The target is UPF0235 protein E6J61_01705, from a Deltaproteobacteria bacterium.

Target sequence: MGNDLELRIRAQPGARQTEVNGLHGELLKIRVRARAIEGAANEALLEFLADELQVPRGRCELVSGEKHREKRILVREAPRAHCESVLARWAAQGRTSS

Starting minibinder: SLEEIVREAERKYGLTIQVFREPKGKYSEVNIILYHKGRLVRLANYEVRSDEEAKKKIDELAKKQKKAIKEGKPFFSDANN

Here is the predicted structure of the unmutated complex.
């Protein structure tokens, strides 16, 4: 039985590649490879998170913030050990970004 | 020291706390990771200008997490909450 994970995201559209760019307060900053199109940026973000957390795309759902940079994403039945490892790595990466 | 601040907060709030500090000139970035019963429960990054400010941020975050645990709303939710 998995655990649900709720991520609070600050999305940064228009990036060359989708990648985590550290934290801002409690928000996970993610650069999104999309040309400021809200739908395309949202889909790119959801696909990225699904890949990183090793869950099926259908388990990732945009709960709020469809048209805003601050988004909430629900991940159903997240693999706990892997997700905790990924989240810890993301927190540590913030030390090296400009 | 920041290490002593972290240990005091761990005892006060019953959490395991990791803090990474990176100097950035006039300020430092602190990455704070909270664990409860071996589970990652909260992440944050703050810009701080002193150990006193870092202590304030750690205390505020830890207090918020203890409240979230009481209310069954951890950052990384599980089936029992």
């Amino acid at each position: 039985m998995g655990n649900d994970l709720e991520l609070r995201i600050r999305a940064q559209p228009g990036a060359r590649q989708t990648e985590v760019n550290g934290l801002h307060g409690e928000l996970l900053k993610i650069r999104v490879r999309a040309r400021a199109i809200e739908g395309a940026a949202n889909e790119a973000l959801l696909e990225f998170l699904a890949d990183e957390l090793q869950v099926p795309r259908g388990r990732c759902e945009l709960v709020s913030g469809e048209k805003h940079r601050e988004k909430r994403i629900l991940v159903r039945e997240a693999p706990r050990a892997h997700c905790e490892s990924v989240l810890a790595r993301w927190a540590a990466q913030g030390r090296t970004s400009s | 020291s920041l290490e002593e601040i972290v240990r005091e907060a761990e005892r006060k709030y019953g959490l395991t706390i990791q803090v990474f500090r990176e100097p950035k000139g006039k300020y430092s970035e602190v990455n704070i990771i909270l664990y409860h019963k071996g589970r990652l429960v909260r992440l944050a990054n703050y810009e701080v200008r002193s150990d006193e400010e870092a202590k304030k941020k750690i205390d505020e975050l830890a207090k918020k997490q203890k409240k979230a645990i009481k209310e069954g709303k951890p950052f990384f939710s599980d089936a029992n909450n």

Every structure and binding outcome here comes from computation, with no experimental measurement behind it.

## Step 1: G38Q and L43Y

With G38Q and L43Y, computed binding goes up sharply, and this variant becomes the template, the design on which further substitutions are made. Leu43, on the binder's third strand, rests against target Leu87. Tyr43 keeps that contact and also reaches target Leu23 and Ala91, so the ring probably covers this nonpolar patch more fully. Binder Asn31 gains hydrogen bonds to the target backbone at Ala91 and Gln93, and binder Ala44 meets target Glu26, while binder Tyr46 leaves target Gly25.

Binder loop position 38 has no lasting contact before or after. Tyrosine is therefore the likelier contributor, although the pair is not separated.

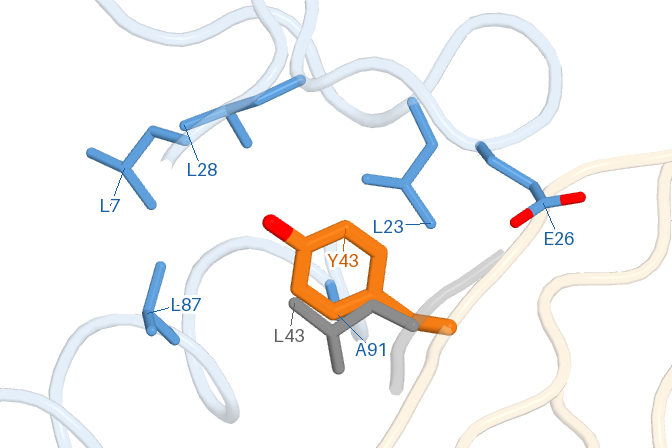
L43Y, with the old side chain gray, the new one orange and target residues, including Leu23, Leu87 and Ala91, blue. In every panel, a dashed line is a polar contact in that particular model; the text goes by what most predictions agree on, which may be fewer bonds.

## Step 2: N45Y and R49S

N45Y with R49S is predicted to be strongly deleterious. In the template, binder Asn45 lies against target Leu23 and shares a backbone hydrogen bond with target Gly25, while binder Arg49 sits in a loop with no steady partner. The variant cannot be placed reliably on the target. A bulky ring may be awkward where the two backbones meet, but that is only an inference.

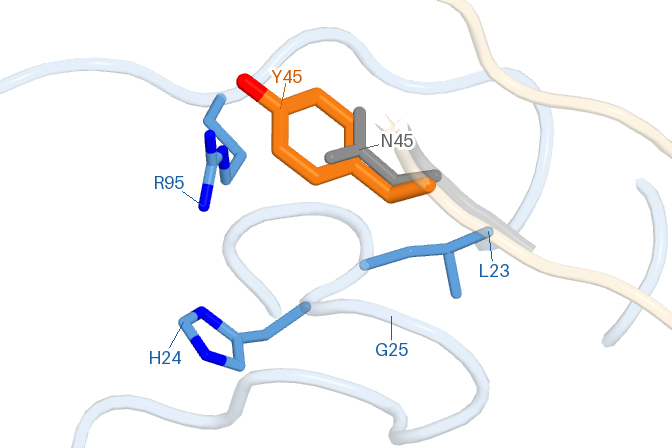
N45Y overlaid on the template's pose, near target Leu23, Gly25 and Arg95.

## Step 3: H36F and N45Y

Combining H36F and N45Y makes predicted affinity fall steeply. Again no dependable binding geometry emerges. His36, on the binder's second strand, has no regular target contact to lose, so suspicion falls on N45Y, the substitution shared with the previous step.

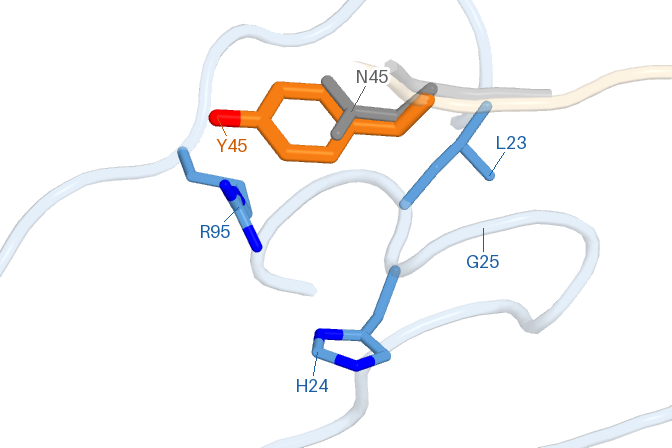
N45Y superimposed on the template's pose, with target Leu23, His24 and Gly25.

## Step 4: R39Q and L40R

The R39Q and L40R variant comes out far behind in the prediction. In the template, binder Arg39 forms a salt bridge with target Glu84, despite lying against the like-charged target Arg80, and binder Leu40 touches target Glu84 and Leu87. The variant's placement is uncertain. Glutamine cannot keep the salt bridge, and arginine brings a charge to a partly nonpolar helix face, so either could be responsible.

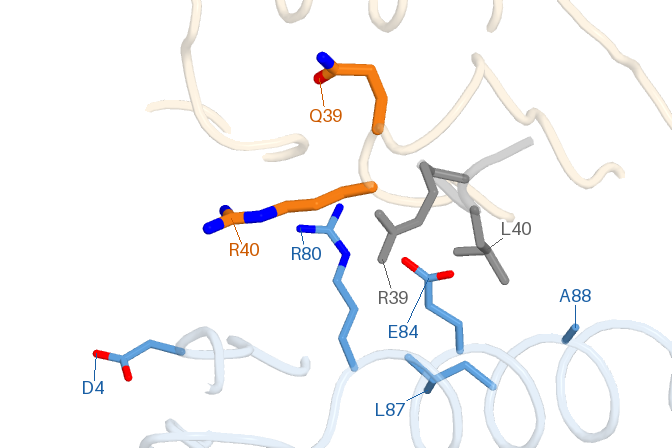
R39Q and L40R overlaid on the template's pose, beside target Arg80, Glu84 and Leu87.

## Step 5: Y43L and N45Y

For Y43L plus N45Y, the predicted effect is strongly negative. Restoring leucine at binder position 43 removes the ring that spans target Leu23, Leu87 and Ala91, while binder position 45 again carries the suspect tyrosine. With no trustworthy model of the complex, the loss cannot be divided between them.

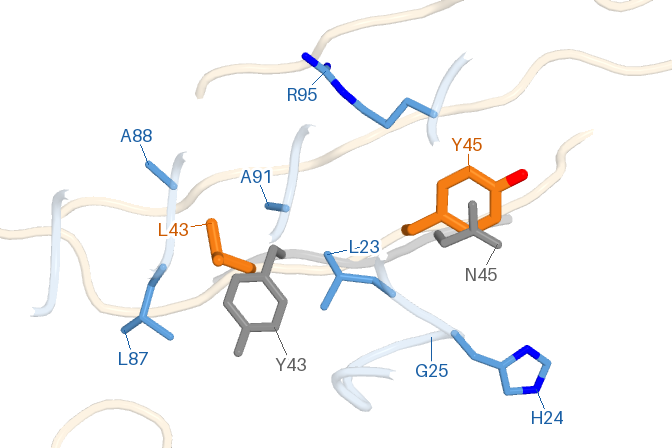
Y43L and N45Y with target Leu23, Gly25, Leu87 and Ala91.

## Step 6: K24E and F75Y

K24E and F75Y send computed binding far down. In the template, binder Lys24 only grazes target Arg95, whereas binder Phe75, in a loop, sits against target Leu5 and Leu87. Adding a hydroxyl among leucines could be costly if it finds no hydrogen-bond partner. The variant has no reliable structure to confirm this, and the charge reversal may matter too.

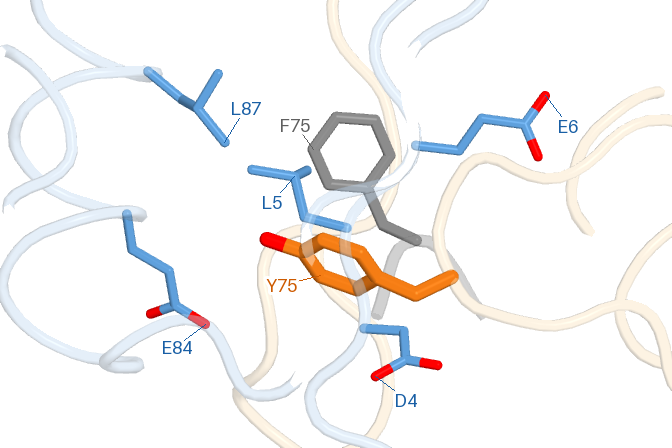
F75Y near target Leu5, Glu6 and Leu87.

## Step 7: L61Y and F76Y

Predicted affinity falls a long way with L61Y and F76Y. Leu61, on the binder's second helix, touches target Glu26 in the template. Phe76, on its fourth strand, nestles among target Asn3, Leu5, Arg80, Cys83 and Glu84. Either site may lack room for a larger, more polar side chain, though the new complex is too uncertain to tell.

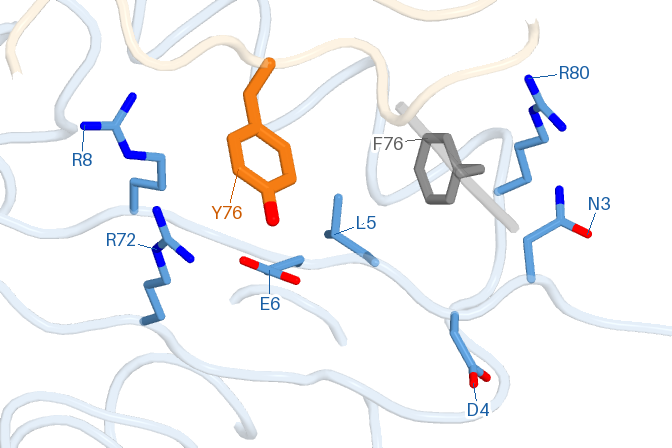
F76Y laid over the template's pose, near target Asn3, Leu5 and Arg80.

## Step 8: H36F and F75M

H36F with F75M comes out ahead in the prediction and becomes the new template. Binder Met75 keeps the contact with target Leu5, gives up target Leu87 and adds a backbone hydrogen bond with target Glu6. Binder Phe76 now reaches Leu87 instead, and binder Ser77 and Asp78 gain hydrogen bonds to target Asn3. Binder Leu61 loses its packing against target Glu26.

A flexible methionine may let this segment settle along the target's strand while still covering its leucine. Binder position 36 remains without a steady contact, but an indirect contribution cannot be excluded.

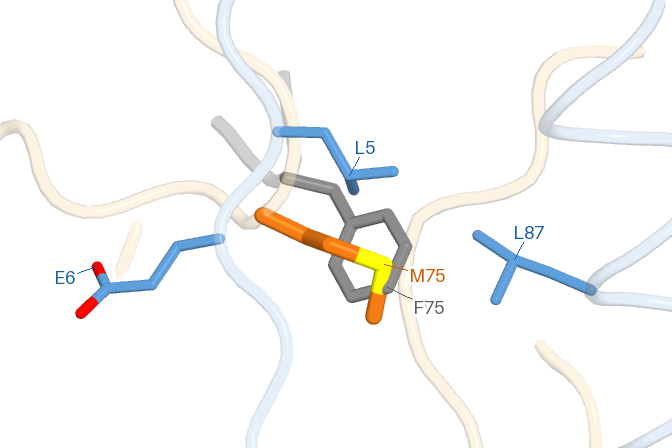
F75M beside target Leu5, Glu6 and Leu87.

## Step 9: E47D and F76H

E47D with F76H is predicted to be roughly neutral, and the template is kept. The binder nevertheless docks differently. Its Asp47 forms a salt bridge with target Arg95, which Glu47 hardly reached, while its His76 holds none of phenylalanine's contacts. The new arrangement may compensate for the lost packing, so an unchanged outcome does not show that histidine can fill phenylalanine's site.

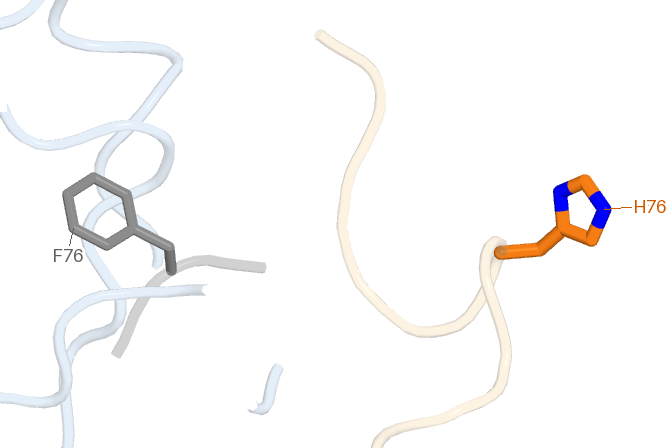
F76H with the old binder overlaid on the new pose, and no target residue near enough to draw.

## Step 10: K24E and R42H

With K24E and R42H, computed binding goes down heavily. Binder Arg42 forms a salt bridge with target Glu26; His42 touches and hydrogen-bonds to the same residue but is probably uncharged. The binder shifts and picks up contacts at target Leu7, Gly25 and Glu26. Meanwhile, its Phe20 and Ile33 leave target Ala92, and its Asn31 loses the bond to target Gln93.

Losing the charge pair is a plausible cause. However, although binder position 24 has no steady contact here, both variants carrying K24E fare badly.

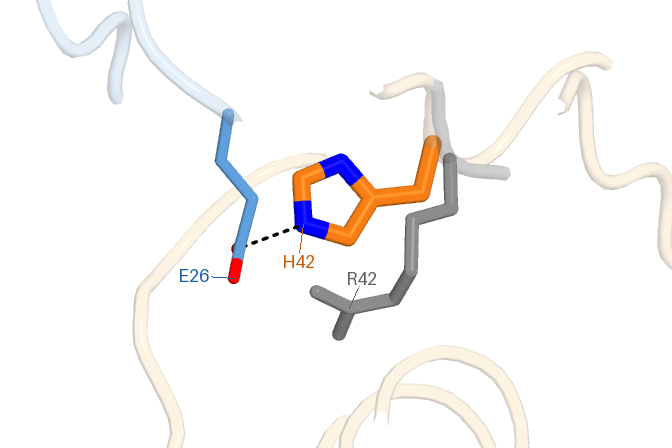
R42H next to target Glu26.

## Step 11: N45Y and R49S

On the updated template, N45Y and R49S again have a strongly negative predicted effect. This time the complex can be examined. Binder Tyr45 retains the contact with target Leu23 and the backbone bond with target Gly25, binder Ser49 has no steady partner, and binder Leu61 regains target Glu26. These contacts do not explain the drop, and they argue against tyrosine simply breaking the backbone bond.

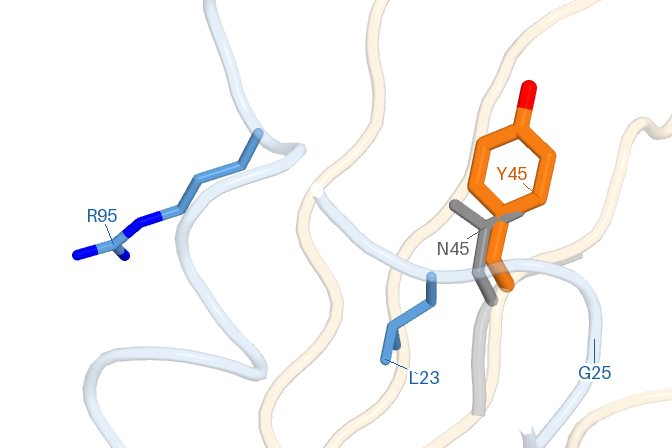
N45Y with target Leu23, Gly25 and Arg95.

## Step 12: N45Y and E71K

Pairing N45Y with E71K leaves the design far behind in the prediction. Binder Tyr45 keeps asparagine's contacts and extends to target Ala91 and Arg95, while binder helix position 71 stays unengaged. The pose shifts, bringing binder Tyr35 to target Arg80 and Glu84, and binder Ala44 to target Gly25.

In exchange, binder Phe20 leaves target Ala92, and binder Asn31 loses its bonds to target Ala91 and Gln93. That trade may hurt here, but it cannot be the general explanation for N45Y, since step 11 shows no such losses.

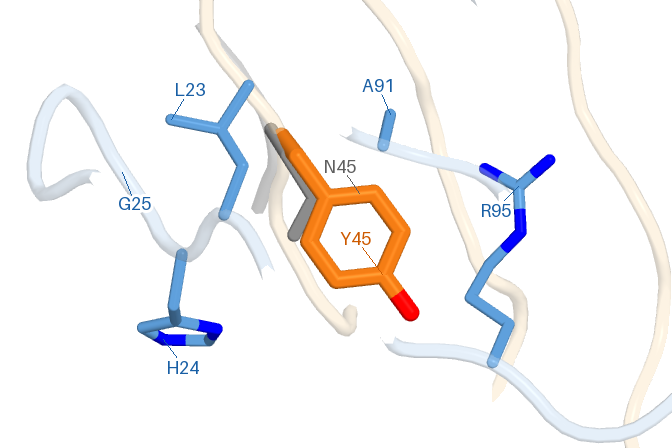
N45Y with the old binder overlaid on the new pose, near target Leu23, Ala91 and Arg95.

## Step 13: F76L and D78E

F76L and D78E are together predicted to be highly deleterious. The binder adopts another pose, in which its Leu76 touches target Val63, away from phenylalanine's former partners, and its Glu78 lacks the hydrogen bond that Asp78 made to target Asn3. Both substitutions conserve chemical character, which suggests that shape or reach matters along this strand.

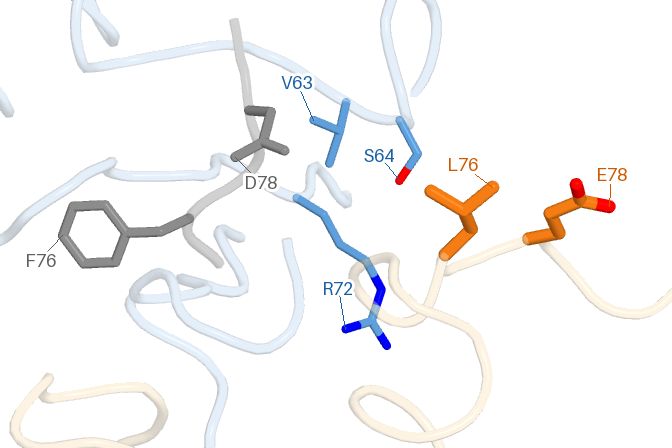
F76L and D78E with the old binder overlaid on the new pose, near target Val63, Ser64 and Arg72.

## Step 14: L40N and M75A

L40N and M75A make predicted affinity fall sharply. In the template, binder Leu40 lies against target Glu84, Leu87 and Ala88, and binder Met75 covers target Leu5. No convincing pose is found for the variant. Alanine could in principle keep the backbone bond to target Glu6, so reduced nonpolar packing at one or both sites is the likelier reason.

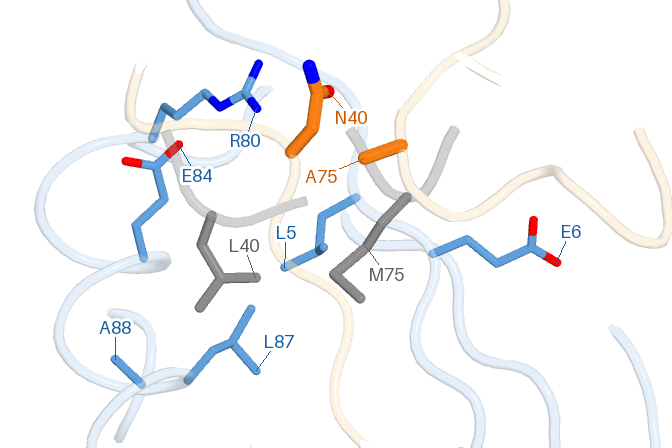
L40N and M75A superimposed on the template's pose, with target Leu5, Glu84, Leu87 and Ala88.

## Step 15: L40F and L61R

The predicted effect of L40F with L61R is large and negative, and the binding geometry is unresolved. Phenylalanine keeps binder position 40 nonpolar but may fit poorly against the target helix. Binder Leu61 only brushes target Glu26, though arginine there could disturb the binder's own fold. Charged, polar and aromatic replacements for Leu40 have now all accompanied losses, always alongside another substitution.

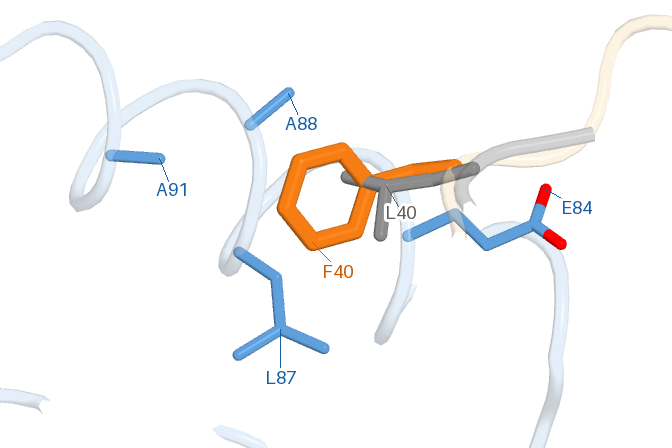
L40F laid over the template's pose, near target Glu84, Leu87 and Ala88.

## Step 16: F20L and Q38K

F20L and Q38K leave computed binding about level, so neither is carried forward. On the binder's first strand, Leu20 touches target Ala92 as Phe20 does, suggesting that this contact needs no aromatic ring. Binder Lys38 loses glutamine's faint contact with target Glu84, and binder Leu40 slips off target Ala88, at no evident net cost.

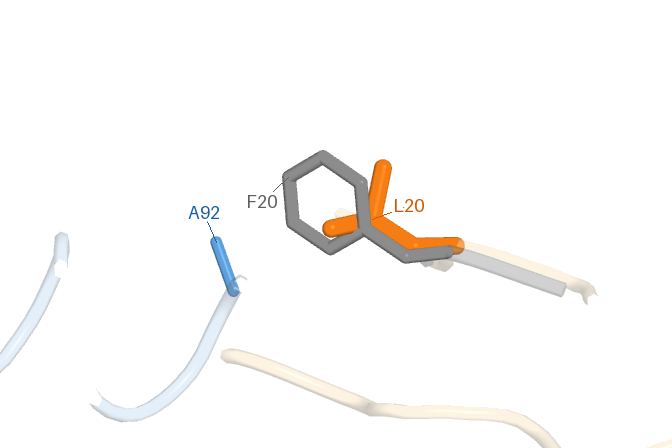
F20L beside target Ala92.

## Step 17: R42Y and A44V

R42Y with A44V is predicted to be severely deleterious. Both binder positions engage target Glu26 in the template, Arg42 through a salt bridge and Ala44 through close packing. Tyrosine removes the charge, and branched valine may crowd the target loop. The variant cannot be positioned with any certainty, so both explanations remain open.

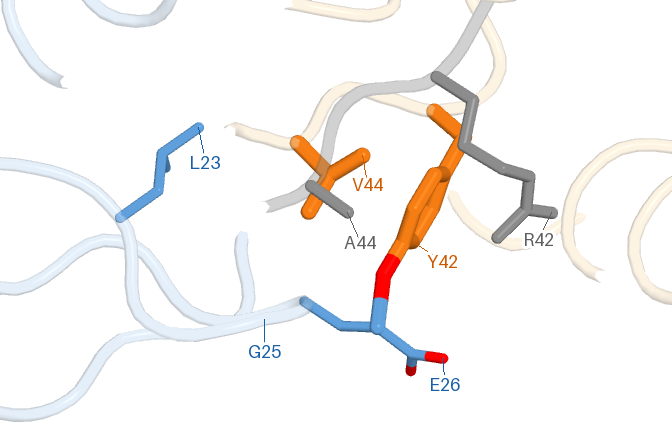
R42Y and A44V near target Leu23, Gly25 and Glu26.

## What this target wants from a binder

The best design is the template from step 8. It carries H36F, G38Q, L43Y and F75M, has a confidently modelled interface and comes out far ahead of the start in the prediction.

Final sequence: SLEEIVREAERKYGLTIQVFREPKGKYSEVNIILYFKQRLVRYANYEVRSDEEAKKKIDELAKKQKKAIKEGKPMFSDANN

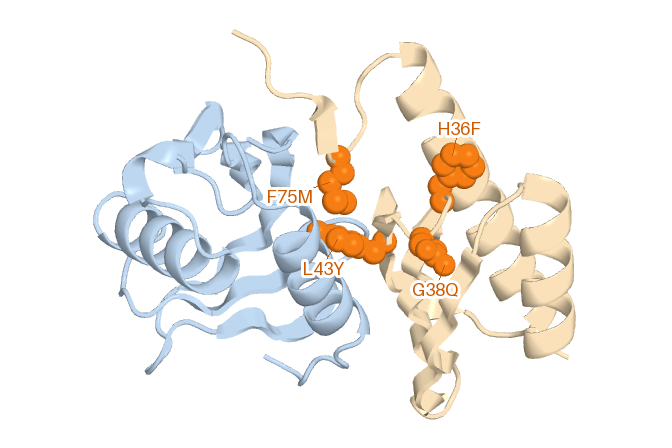
The whole final complex, with the target pale blue, the binder pale orange and side chains that differ from the start as orange spheres.

The predictions favor a binder whose third strand combines nonpolar packing with matched charges. Binder Tyr43 covers target Leu23, Leu28, Leu87 and Ala91, with binder Leu40 against the same helix. Binder Arg39 pairs with target Glu84, binder Arg42 and Lys64 with target Glu26, and binder Glu29 with target Arg95. Near the end of the target helix, binder Asn31 bonds to the backbone, flanked by nonpolar side chains at binder positions 20 and 33.

Along the target's first strand, the predictions favor flexible Met75 and aromatic Phe76 on the binder, with hydrogen bonds from its Met75, Ser77 and Asp78 to target Asn3, Asp4 and Glu6.

The clearest thing to avoid is tyrosine in place of binder Asn45, which accompanies a large predicted loss in every pairing. More tentatively, because the substitutions come in pairs, the predictions disfavor replacing binder Leu40, removing the charge of Arg39 or Arg42, enlarging Ala44, shrinking Met75 to alanine, introducing Glu24, or placing tyrosine at position 75 or 76.